Mutational analysis of a minibinder against a Bacillota 2'-5' RNA ligase family protein

The starting design was an 88-residue, three-helix minibinder modelled against a 2'-5' RNA ligase family protein from Bacillota. All structures and outcomes described here were computed, and none was measured.

Target sequence: MGTFDNETNQEVYKIKEKLKEQGISVDDAYEPHITFGIYTGVDEESLLRWVENVTKQHKKIQICFNHFGFFTDARLCFIAPSSNYDLLGLHSEIHEKYDSCCMDKGCLYSLEQNNWTPHMTIALVDQGQEESVLSILWKNFSPFTAELTRLKITSSDTSDDLGVFEL

Starting binder sequence: SDDEGDSPEDRAQREKERKAIRSHANMLRLILAARLRAGDPKDREDADDQFDDIAGKLERLARKTKSPRLRREAYDILAKSYAMRAAQ

Backbone model:
């Protein structure tokens, strides 16, 4: 997952707090992030070495979070960046080696169907919460610039950081 | 006996469990999206296998946690996730 500077995190926390005040389940298992992939059946040490090598070839990326949206099939609310070729290039390069181990089969994160939609998940949207989440985001979200500064690999079982790589 | 004791070890364990529950909740939502979008029967079957794996881990966590609040949260997530899959 890609993570950001502290000012970006504070902007995201403000929005999540407004949602929590209304009883909405926010994504708080991790710090604010963009997910590049979710992998299964891959050797952890090999994945860590690969991502480290890719990270060394890239620089910090300036990202403009300029809209919010909903994945209706997953019932997730997110904020998302404008088009960014550096971000897409980083994602593509990370996936050069282990794309076949990405669990979503091209639906969200893998390269298989060109479907990666860069986003930062904010909240889970249960049935009946749709209008409330929309209203809160409309009132509290304004576009902002962020700097992607790190790639992290975390265990989905424990949420522990397995590796942290600075850009 | 399943209170939220003040020991640092108990708080650290509860925080690890809370994060795992939220991570599994997010993963189940993503698997359900992949399952719905699957056009190939093999990809749908793979999504069902992945769902069962993550749901099994979440259920085991729900059974083992000493926190009544986290147990309720985990079972609520499981119930909603199964309902979402059944509706597909």
């Amino acid at each position: 997952m890609g993570t950001f500077d502290n000012e970006t995190n504070q902007e995201v926390y403000k929005i999540k707090e407004k949602l929590k005040e209304q009883g909405i389940s926010v994504d708080d298992a991790y710090e604010p992030h963009i997910t590049f992939g979710i992998y299964t059946g891959v050797d952890e040490e090999s994945l860590l070495r690969w991502v480290e090598n890719v990270t060394k070839q890239h620089k910090k990326i300036q990202i403009c979070f300029n809209h919010f949206g909903f994945f209706t099939d997953a019932r997730l609310c997110f904020i998302a960046p404008s088009s960014n070729y550096d971000l897409l290039g980083l994602h593509s390069e990370i996936h050069e080696k282990y794309d076949s181990c990405c669990m979503d089969k091209g639906c969200l994160y893998s390269l298989e169907q060109n479907n990666w939609t860069p986003h930062m998940t904010i909240a889970l949207v249960d049935q009946g919460q749709e209008e409330s989440v929309l209203s809160i985001l409309w009132k509290n979200f304004s576009p902002f610039t962020a700097e992607l500064t790190r790639l992290k690999i975390t265990s989905s079982d424990t949420s522990d950081d397995l590796g942290v790589f600075e850009l | 006996s399943d209170d939220e004791g003040d020991s640092p070890e108990d708080r650290a364990q509860r925080e690890k469990e809370r994060k795992a529950i939220r991570s599994h909740a997010n993963m189940l939502r993503l698997i359900l999206a992949a399952r719905l979008r699957a056009g190939d029967p093999k990809d749908r079957e793979d999504a069902d296998d992945q769902f069962d794996d993550i749901a099994g881990k979440l259920e085991r966590l729900a059974r083992k946690t000493k926190s009544p609040r986290l147990r309720r949260e985990a079972y609520d997530i499981l119930a909603k996730s199964y309902a979402m899959r059944a509706a597909q």

Helix 1 of the binder supplied most of the interface. Its R18, K19, R22, S23 and N26 lay along the target's D27–Y30 loop. Further on, binder M27, L30, I31 and A34 met a largely nonpolar patch that included target L76, M103, C107, L108 and Y109, while binder R29 and R37 paired with target D126 and D73. Helix 2 reached target M103, K105 and D157, and helix 3 reached target R75 and D126. Each trial introduced mutations into the best design so far, termed the incumbent, and was compared with it.

Trial 1. E4A in the binder was expected to leave affinity for the target intact. Position 4 lay in the binder's N-terminal loop and made no lasting contact as either glutamate or alanine, so removing the charge presumably cost nothing. The starting design remained the incumbent.

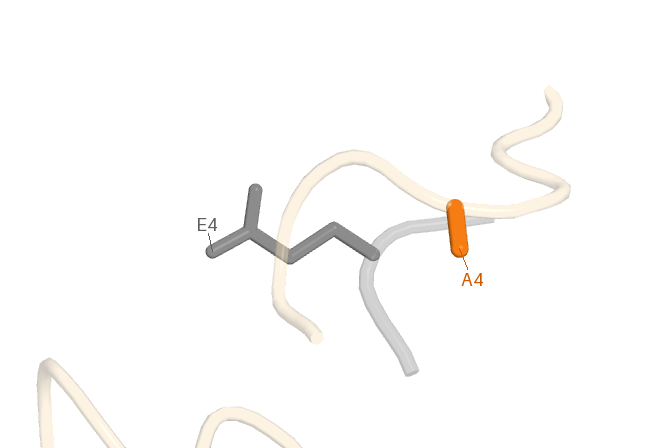
E4A with the old binder laid onto the new pose, old side chain gray and new one orange; target residues, blue in the close-ups, are too distant to be drawn here. Throughout, dashed lines are the polar contacts of just the one model drawn; the text counts only contacts that most of the models share.

Trial 2. The R37T variant showed reduced predicted binding. In helix 1, R37 had formed a salt bridge with target D73 and a hydrogen bond to the backbone of target C107. Threonine, short and uncharged, only grazed D73. Binder M27 and I31 also lost their packing against target M103, and binder L30 against target L108, suggesting that the arginine helped to seat this whole stretch of helix. The mutation was discarded.

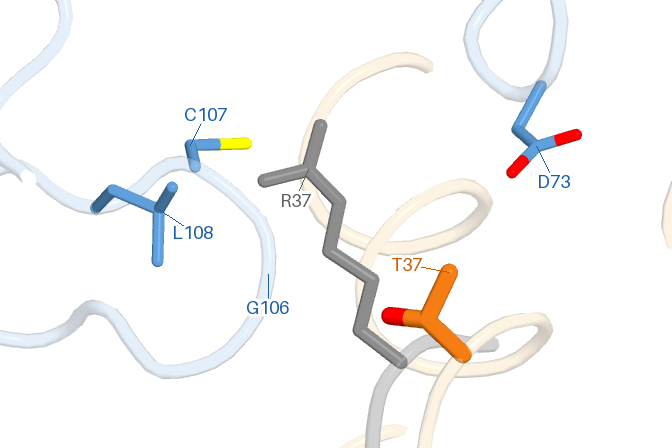
R37T with target D73, G106, C107 and L108.

Trial 3. The expected effect of R22H/R29H/D46Q on affinity was detrimental. In helix 1, H22 still rested on target A29 but lacked the salt bridge to target D28. H29 retained target A74 and L124 but no longer reached R75, L76 or D126. In helix 2, Q46 gave up the salt bridge to target K105, and elsewhere binder S23 lost its hydrogen bond to target Y30. Position 29 shed the most, although its share of the decline could not be separated. None of the mutations was kept.

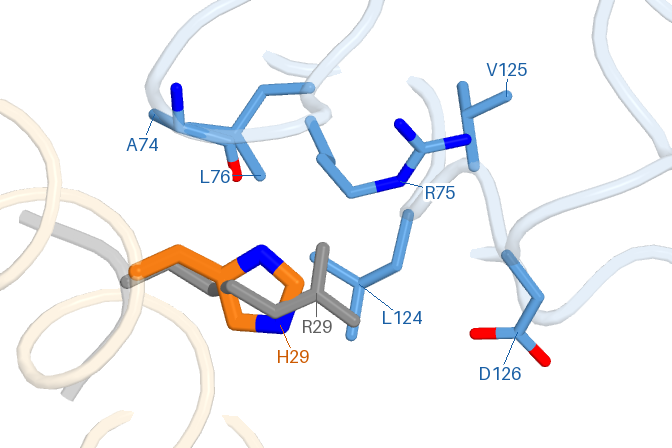
R29H with target A74, R75, L76, L124 and D126.

Trial 4. Relative to the incumbent, A34M strengthened the predicted association with the target. The helix 1 alanine had touched only target C107, whereas methionine extended to target M103, D104 and L108 as well. Its flexible, nonpolar side chain probably filled space that alanine had left empty. Other contacts shifted: binder K19 gained a backbone hydrogen bond to target S159, binder M27 exchanged target S156 for I38, and binder Q50 let go of target M103. The A34M variant became the incumbent.

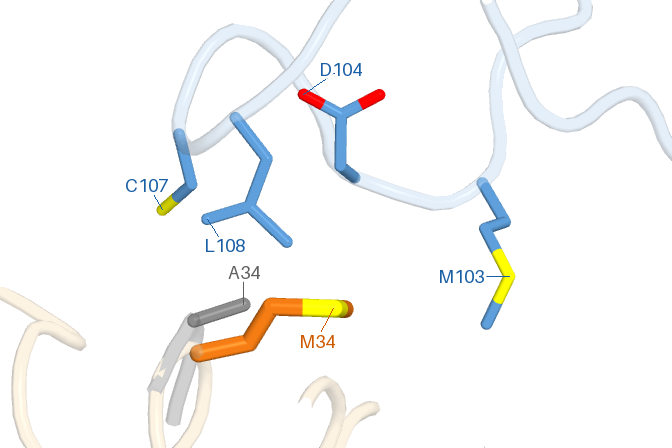
A34M with target M103, D104, C107 and L108.

Trial 5. Between the incumbent and the K19L/R37V variant, the better predicted binder was the incumbent, by a wide margin. In helix 1, K19 had lain against target A29 and S159, and R37 had engaged target D73 and C107. The variant could not be placed reliably on the target, so its contacts were unknown. Valine cannot reproduce the arginine's polar interactions, and a penalty would agree with trial 2, but K19L may also have contributed. Both mutations were dropped.

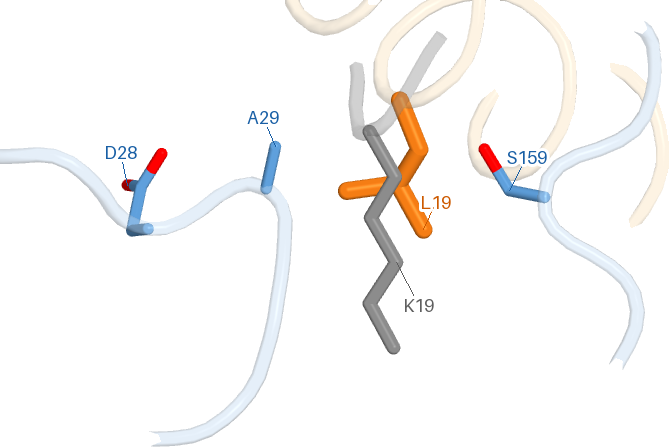
K19L with target D28, A29 and S159.

Trial 6. As a variant of the incumbent, K16Y/R18T/S23I, all in helix 1, was predicted to be a weaker binder. Position 16 stayed at the fringe of the target loop around T158. T18 lost the salt bridge to target D28. I23 packed against target Y30, S156 and S159 but could not make the serine's hydrogen bonds to Y30 and the S156 backbone. Binder K19, M27 and I31 each lost contact as well. The added nonpolar surface apparently failed to repay the lost polar interactions, and the incumbent stood.

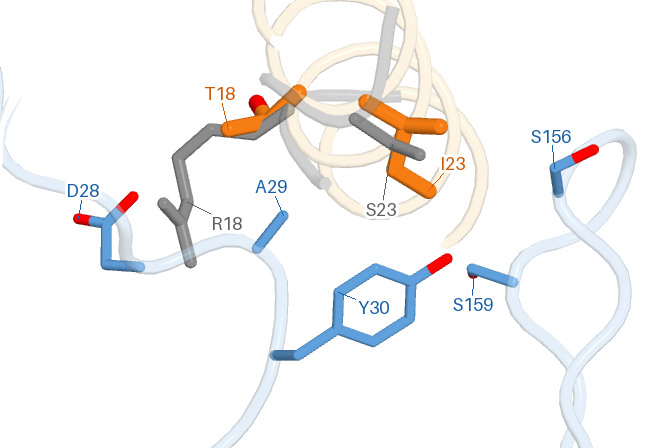
S23I and R18T with target D28, A29, Y30, S156 and S159.

Trial 7. R29Q in the binder was expected to lower affinity sharply. This helix 1 arginine had hydrogen-bonded to the backbone of target A74 and R75, packed against target A74, L76 and L124, and paired with target D126. Glutamine merely brushed A74 and L124, and binder K19 and K80 also lost contacts. As a lone mutation, R29Q showed how much the prediction depended on this position. The site appeared to require both length and positive charge, a combination that histidine had also lacked in trial 3. R29 was retained.

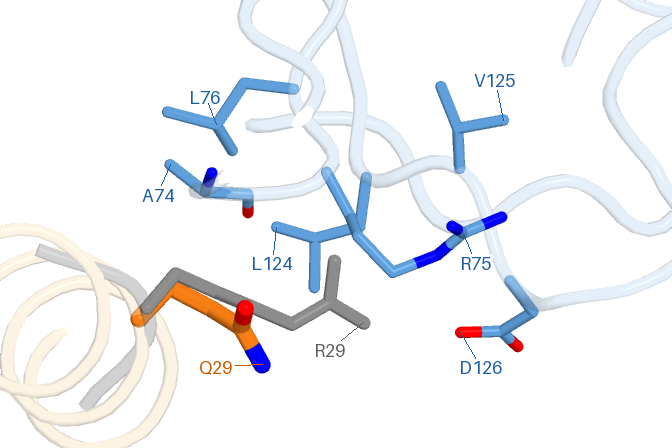
R29Q with target A74, R75, L76, L124 and D126.

Trial 8. The K16Y/R22Q/M84Q variant showed reduced binding in the prediction. In helix 1, Y16 settled against target T158, and Q22 lost the salt bridge to target D28 while packing against target D27 and A29. In helix 3, Q84 lay on target R75 much as methionine had. These modest changes did not clearly explain the decline or single out a mutation. The variant was not carried forward.

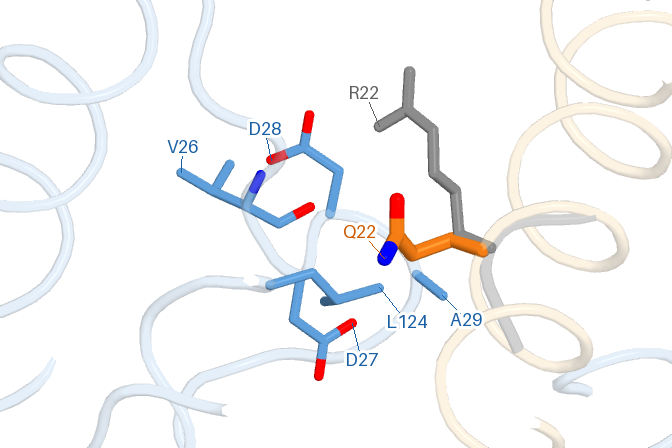
R22Q with target D27, D28 and A29.

Trial 9. The expected effect of A20I/I54R on affinity was beneficial. In helix 1, A20 had scarcely reached target D157 and S159, whereas the larger isoleucine packed against target T158. In helix 2, I54 had made no persistent contact, but arginine formed a salt bridge with target D157 and hydrogen bonds to the side chain and backbone of target S156. Binder M27 and Q50 also recovered contacts with target S156 and M103, respectively. Both mutations plausibly tightened the hold on the acidic S156–D160 loop, though neither was tested alone. The variant became the incumbent.

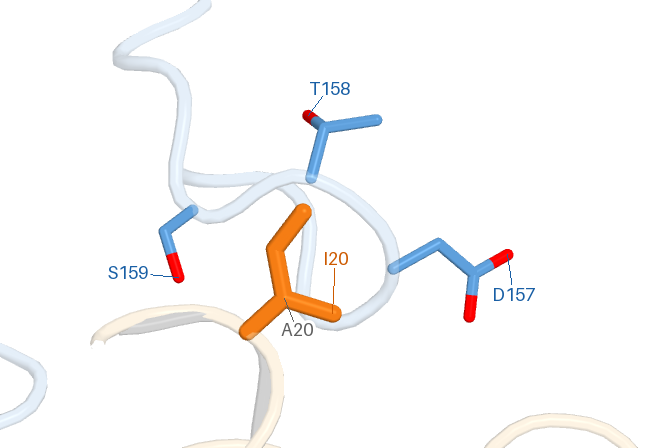
A20I with target D157, T158 and S159.

Trial 10. Relative to the incumbent, R22M/S23N did not appreciably alter the predicted association. In helix 1, M22 kept the packing against target A29 without the salt bridge to target D28, which suggested that this bridge was dispensable. N23 preserved the serine's hydrogen bonds to target Y30 and the S156 backbone, as a small polar amide can. The incumbent was unchanged.

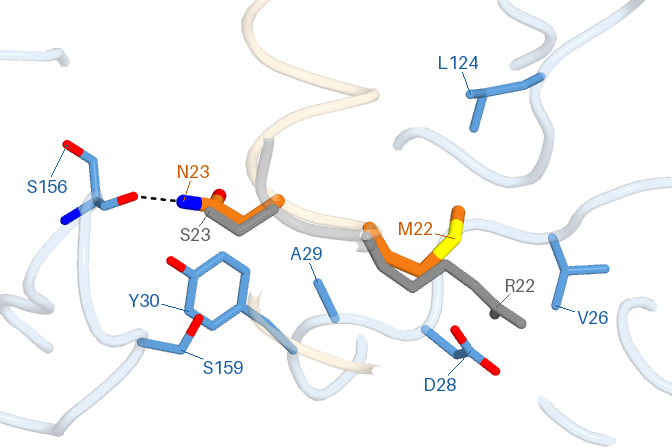
S23N and R22M with target D28, A29, Y30 and S156.

Trial 11. Between the incumbent and the L30A/K80R variant, the better predicted binder was the incumbent. In helix 1, L30 had packed against target Y109, whereas alanine made only a glancing contact with target L108. In helix 3, R80 maintained the lysine's packing and salt bridge with target D126. Lost nonpolar bulk at position 30 was therefore the likelier cause, although it was not isolated. Neither mutation was kept.

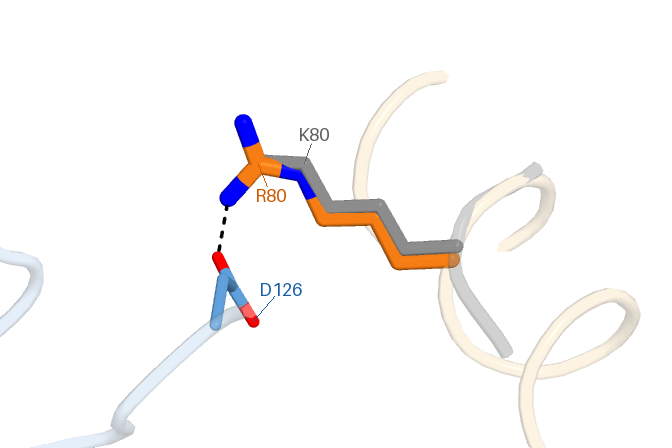
K80R with target D126.

Trial 12. As a variant of the incumbent, E4D/S23N was predicted to be an about equally effective binder. Binder position 4 again stayed clear of the target. N23 again stood in for serine, hydrogen-bonding to target Y30 and the S156 backbone. Binder M27 lost its packing against target S156 at no evident cost, and the incumbent was retained.

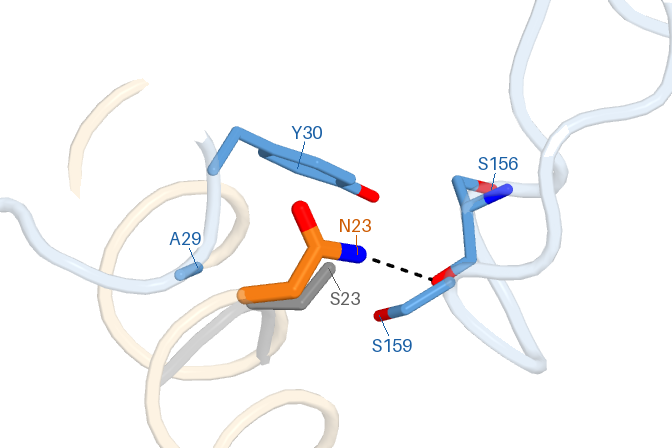
S23N with target A29, Y30, S156 and S159.

Trial 13. R22M/N26V/R85L in the binder was expected to raise affinity. In helix 1, M22 gave up the salt bridge to target D28 and packed against target D27 and A29, while V26 replaced a hydrogen bond to D27 with packing. Position 85 in helix 3 had no stable contact before or after. Binder K19 and I20 gained packing against target A29 and D157, respectively, although binder M27 and R54 loosened their hold on target S156. Because R22M had brought no gain alongside S23N, N26V was a plausible contributor, perhaps through a closer fit and valine's lower cost of shedding water. No mutation was isolated, and all three were carried forward.

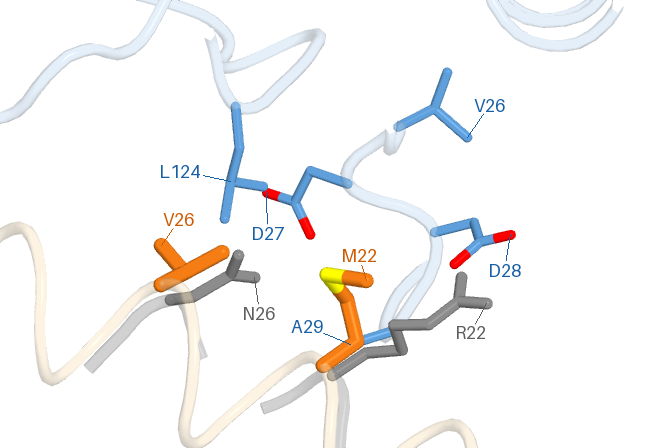
R22M and N26V with target V26, D27, D28 and A29.

Trial 14. The K19W/I31R/R54H variant showed greatly reduced predicted binding. In the incumbent, K19 and I31 of helix 1 had packed against target A29 and M103, and R54 of helix 2 had bonded to target S156 and D157. No trustworthy bound arrangement emerged for the variant. A bulky ring at position 19, a charge beside the target methionine and a shorter, mostly neutral residue at position 54 were all possible causes. The variant was discarded.

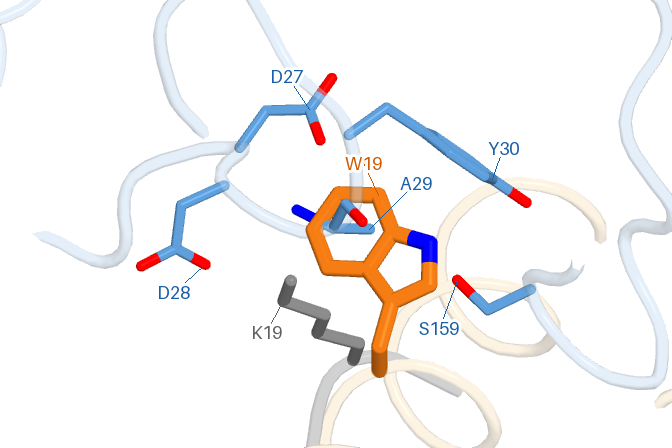
K19W, with the variant laid onto the earlier design's pose, beside target D27, D28, A29, Y30 and S159.

Trial 15. The expected effect of M22F/R37E, both in helix 1, on affinity was detrimental. F22 kept target D27 but exchanged target A29 for V26 and L124. E37 lost the arginine's interactions with target C107 and placed a negative charge beside its former partner, target D73. Binder S23 also disengaged from target Y30 and S156. Charge repulsion was a likely cause, consistent with the other replacements of R37, but F22 could not be excluded. The incumbent stood.

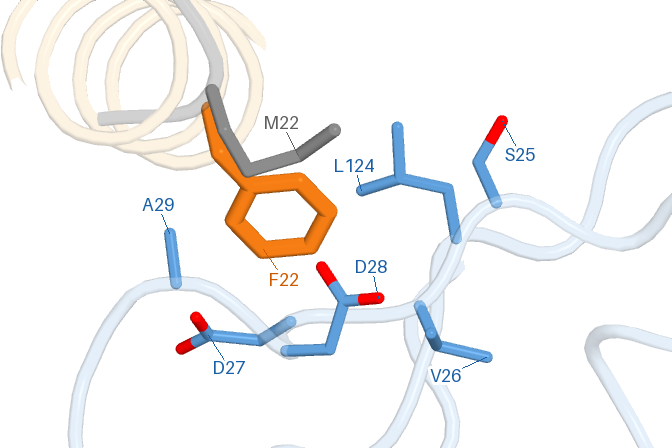
M22F with target V26, D27, A29 and L124.

Trial 16. Relative to the incumbent, A55V left the predicted association essentially unaltered. Neither alanine nor valine at this helix 2 position made sustained contact with the target. Binder R29 lost its hydrogen bond to the backbone of target A74 without an evident penalty. The mutation was not adopted.

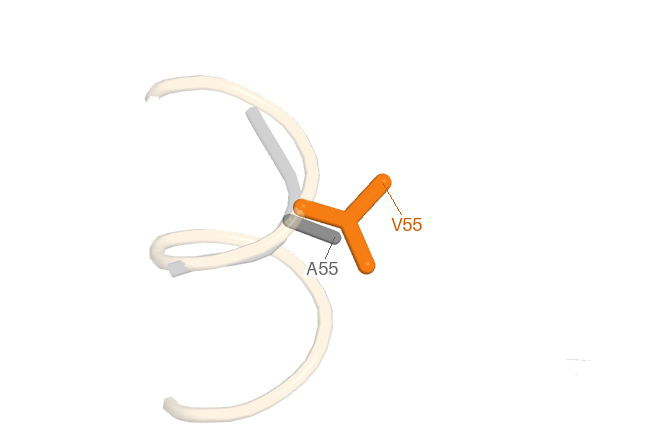
A55V, with no target residue near enough to be drawn.

Trial 17. Of the incumbent and the S23N variant, neither was clearly the better predicted binder. The helix 1 asparagine kept the packing against target Y30 and the hydrogen bond to the target S156 backbone, but this time made no hydrogen bond to Y30. Binder R54 regained the S156 backbone, while binder I20 lost target D157. Serine and asparagine thus appeared interchangeable here, and S23 was retained.

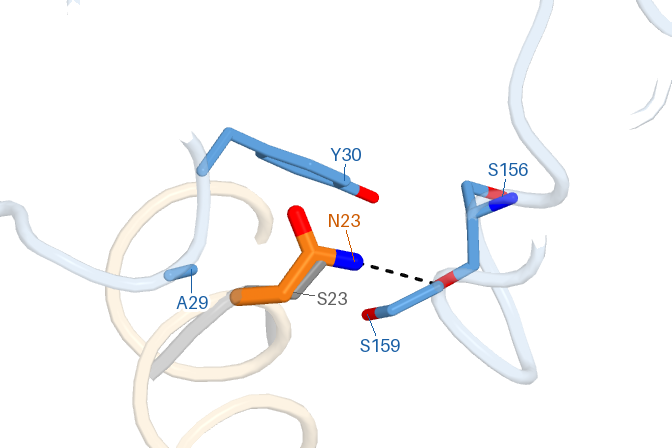
S23N with target A29, Y30, S156 and S159.

The best design overall was the incumbent from trial 13, carrying A20I/R22M/N26V/A34M/I54R/R85L. Its interface was modelled with confidence, and it was predicted to bind far better than the starting design.

Final binder sequence: SDDEGDSPEDRAQREKERKIIMSHAVMLRLILAMRLRAGDPKDREDADDQFDDRAGKLERLARKTKSPRLRREAYDILAKSYAMLAAQ

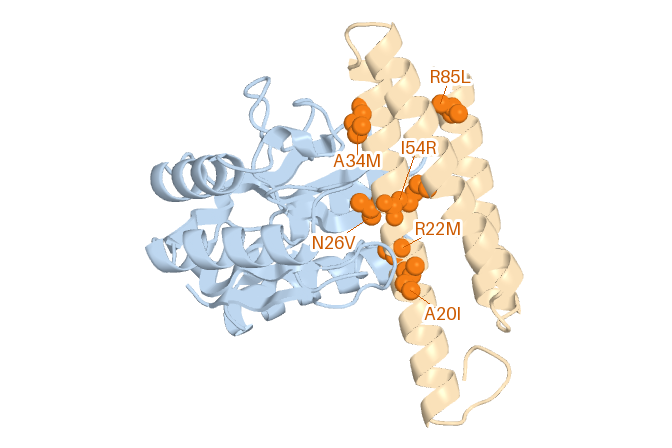
The final complex, with the target in pale blue, the binder in pale orange and side chains that differ from the start as orange spheres.

Against this target, the predictions favored a helix that combined long basic side chains with well-fitted nonpolar ones. The clearest requirements were arginine at binder position 29, reaching target D126 and the A74–R75 backbone, and arginine at position 37, reaching target D73 and the C107 backbone. Methionine at binder position 34 was favored over alanine beside target M103 and L108. With less direct support, so were leucine at position 30 against target Y109 and isoleucine at position 31 against target M103.

Evidence from combined mutations favored binder I20 and R54 against the target's S156–D160 loop, and nonpolar M22 and V26 against target D27 and A29. Binder position 23 accepted serine or asparagine near target Y30 and S156, whereas the changes at positions 4 and 55, away from the interface, made no predicted difference. The predictions argued most clearly against shortening or neutralizing R29 or R37. More tentatively, they disfavored an acidic residue beside target D73, less bulk at binder position 30, and replacement of binder K19 by leucine or tryptophan.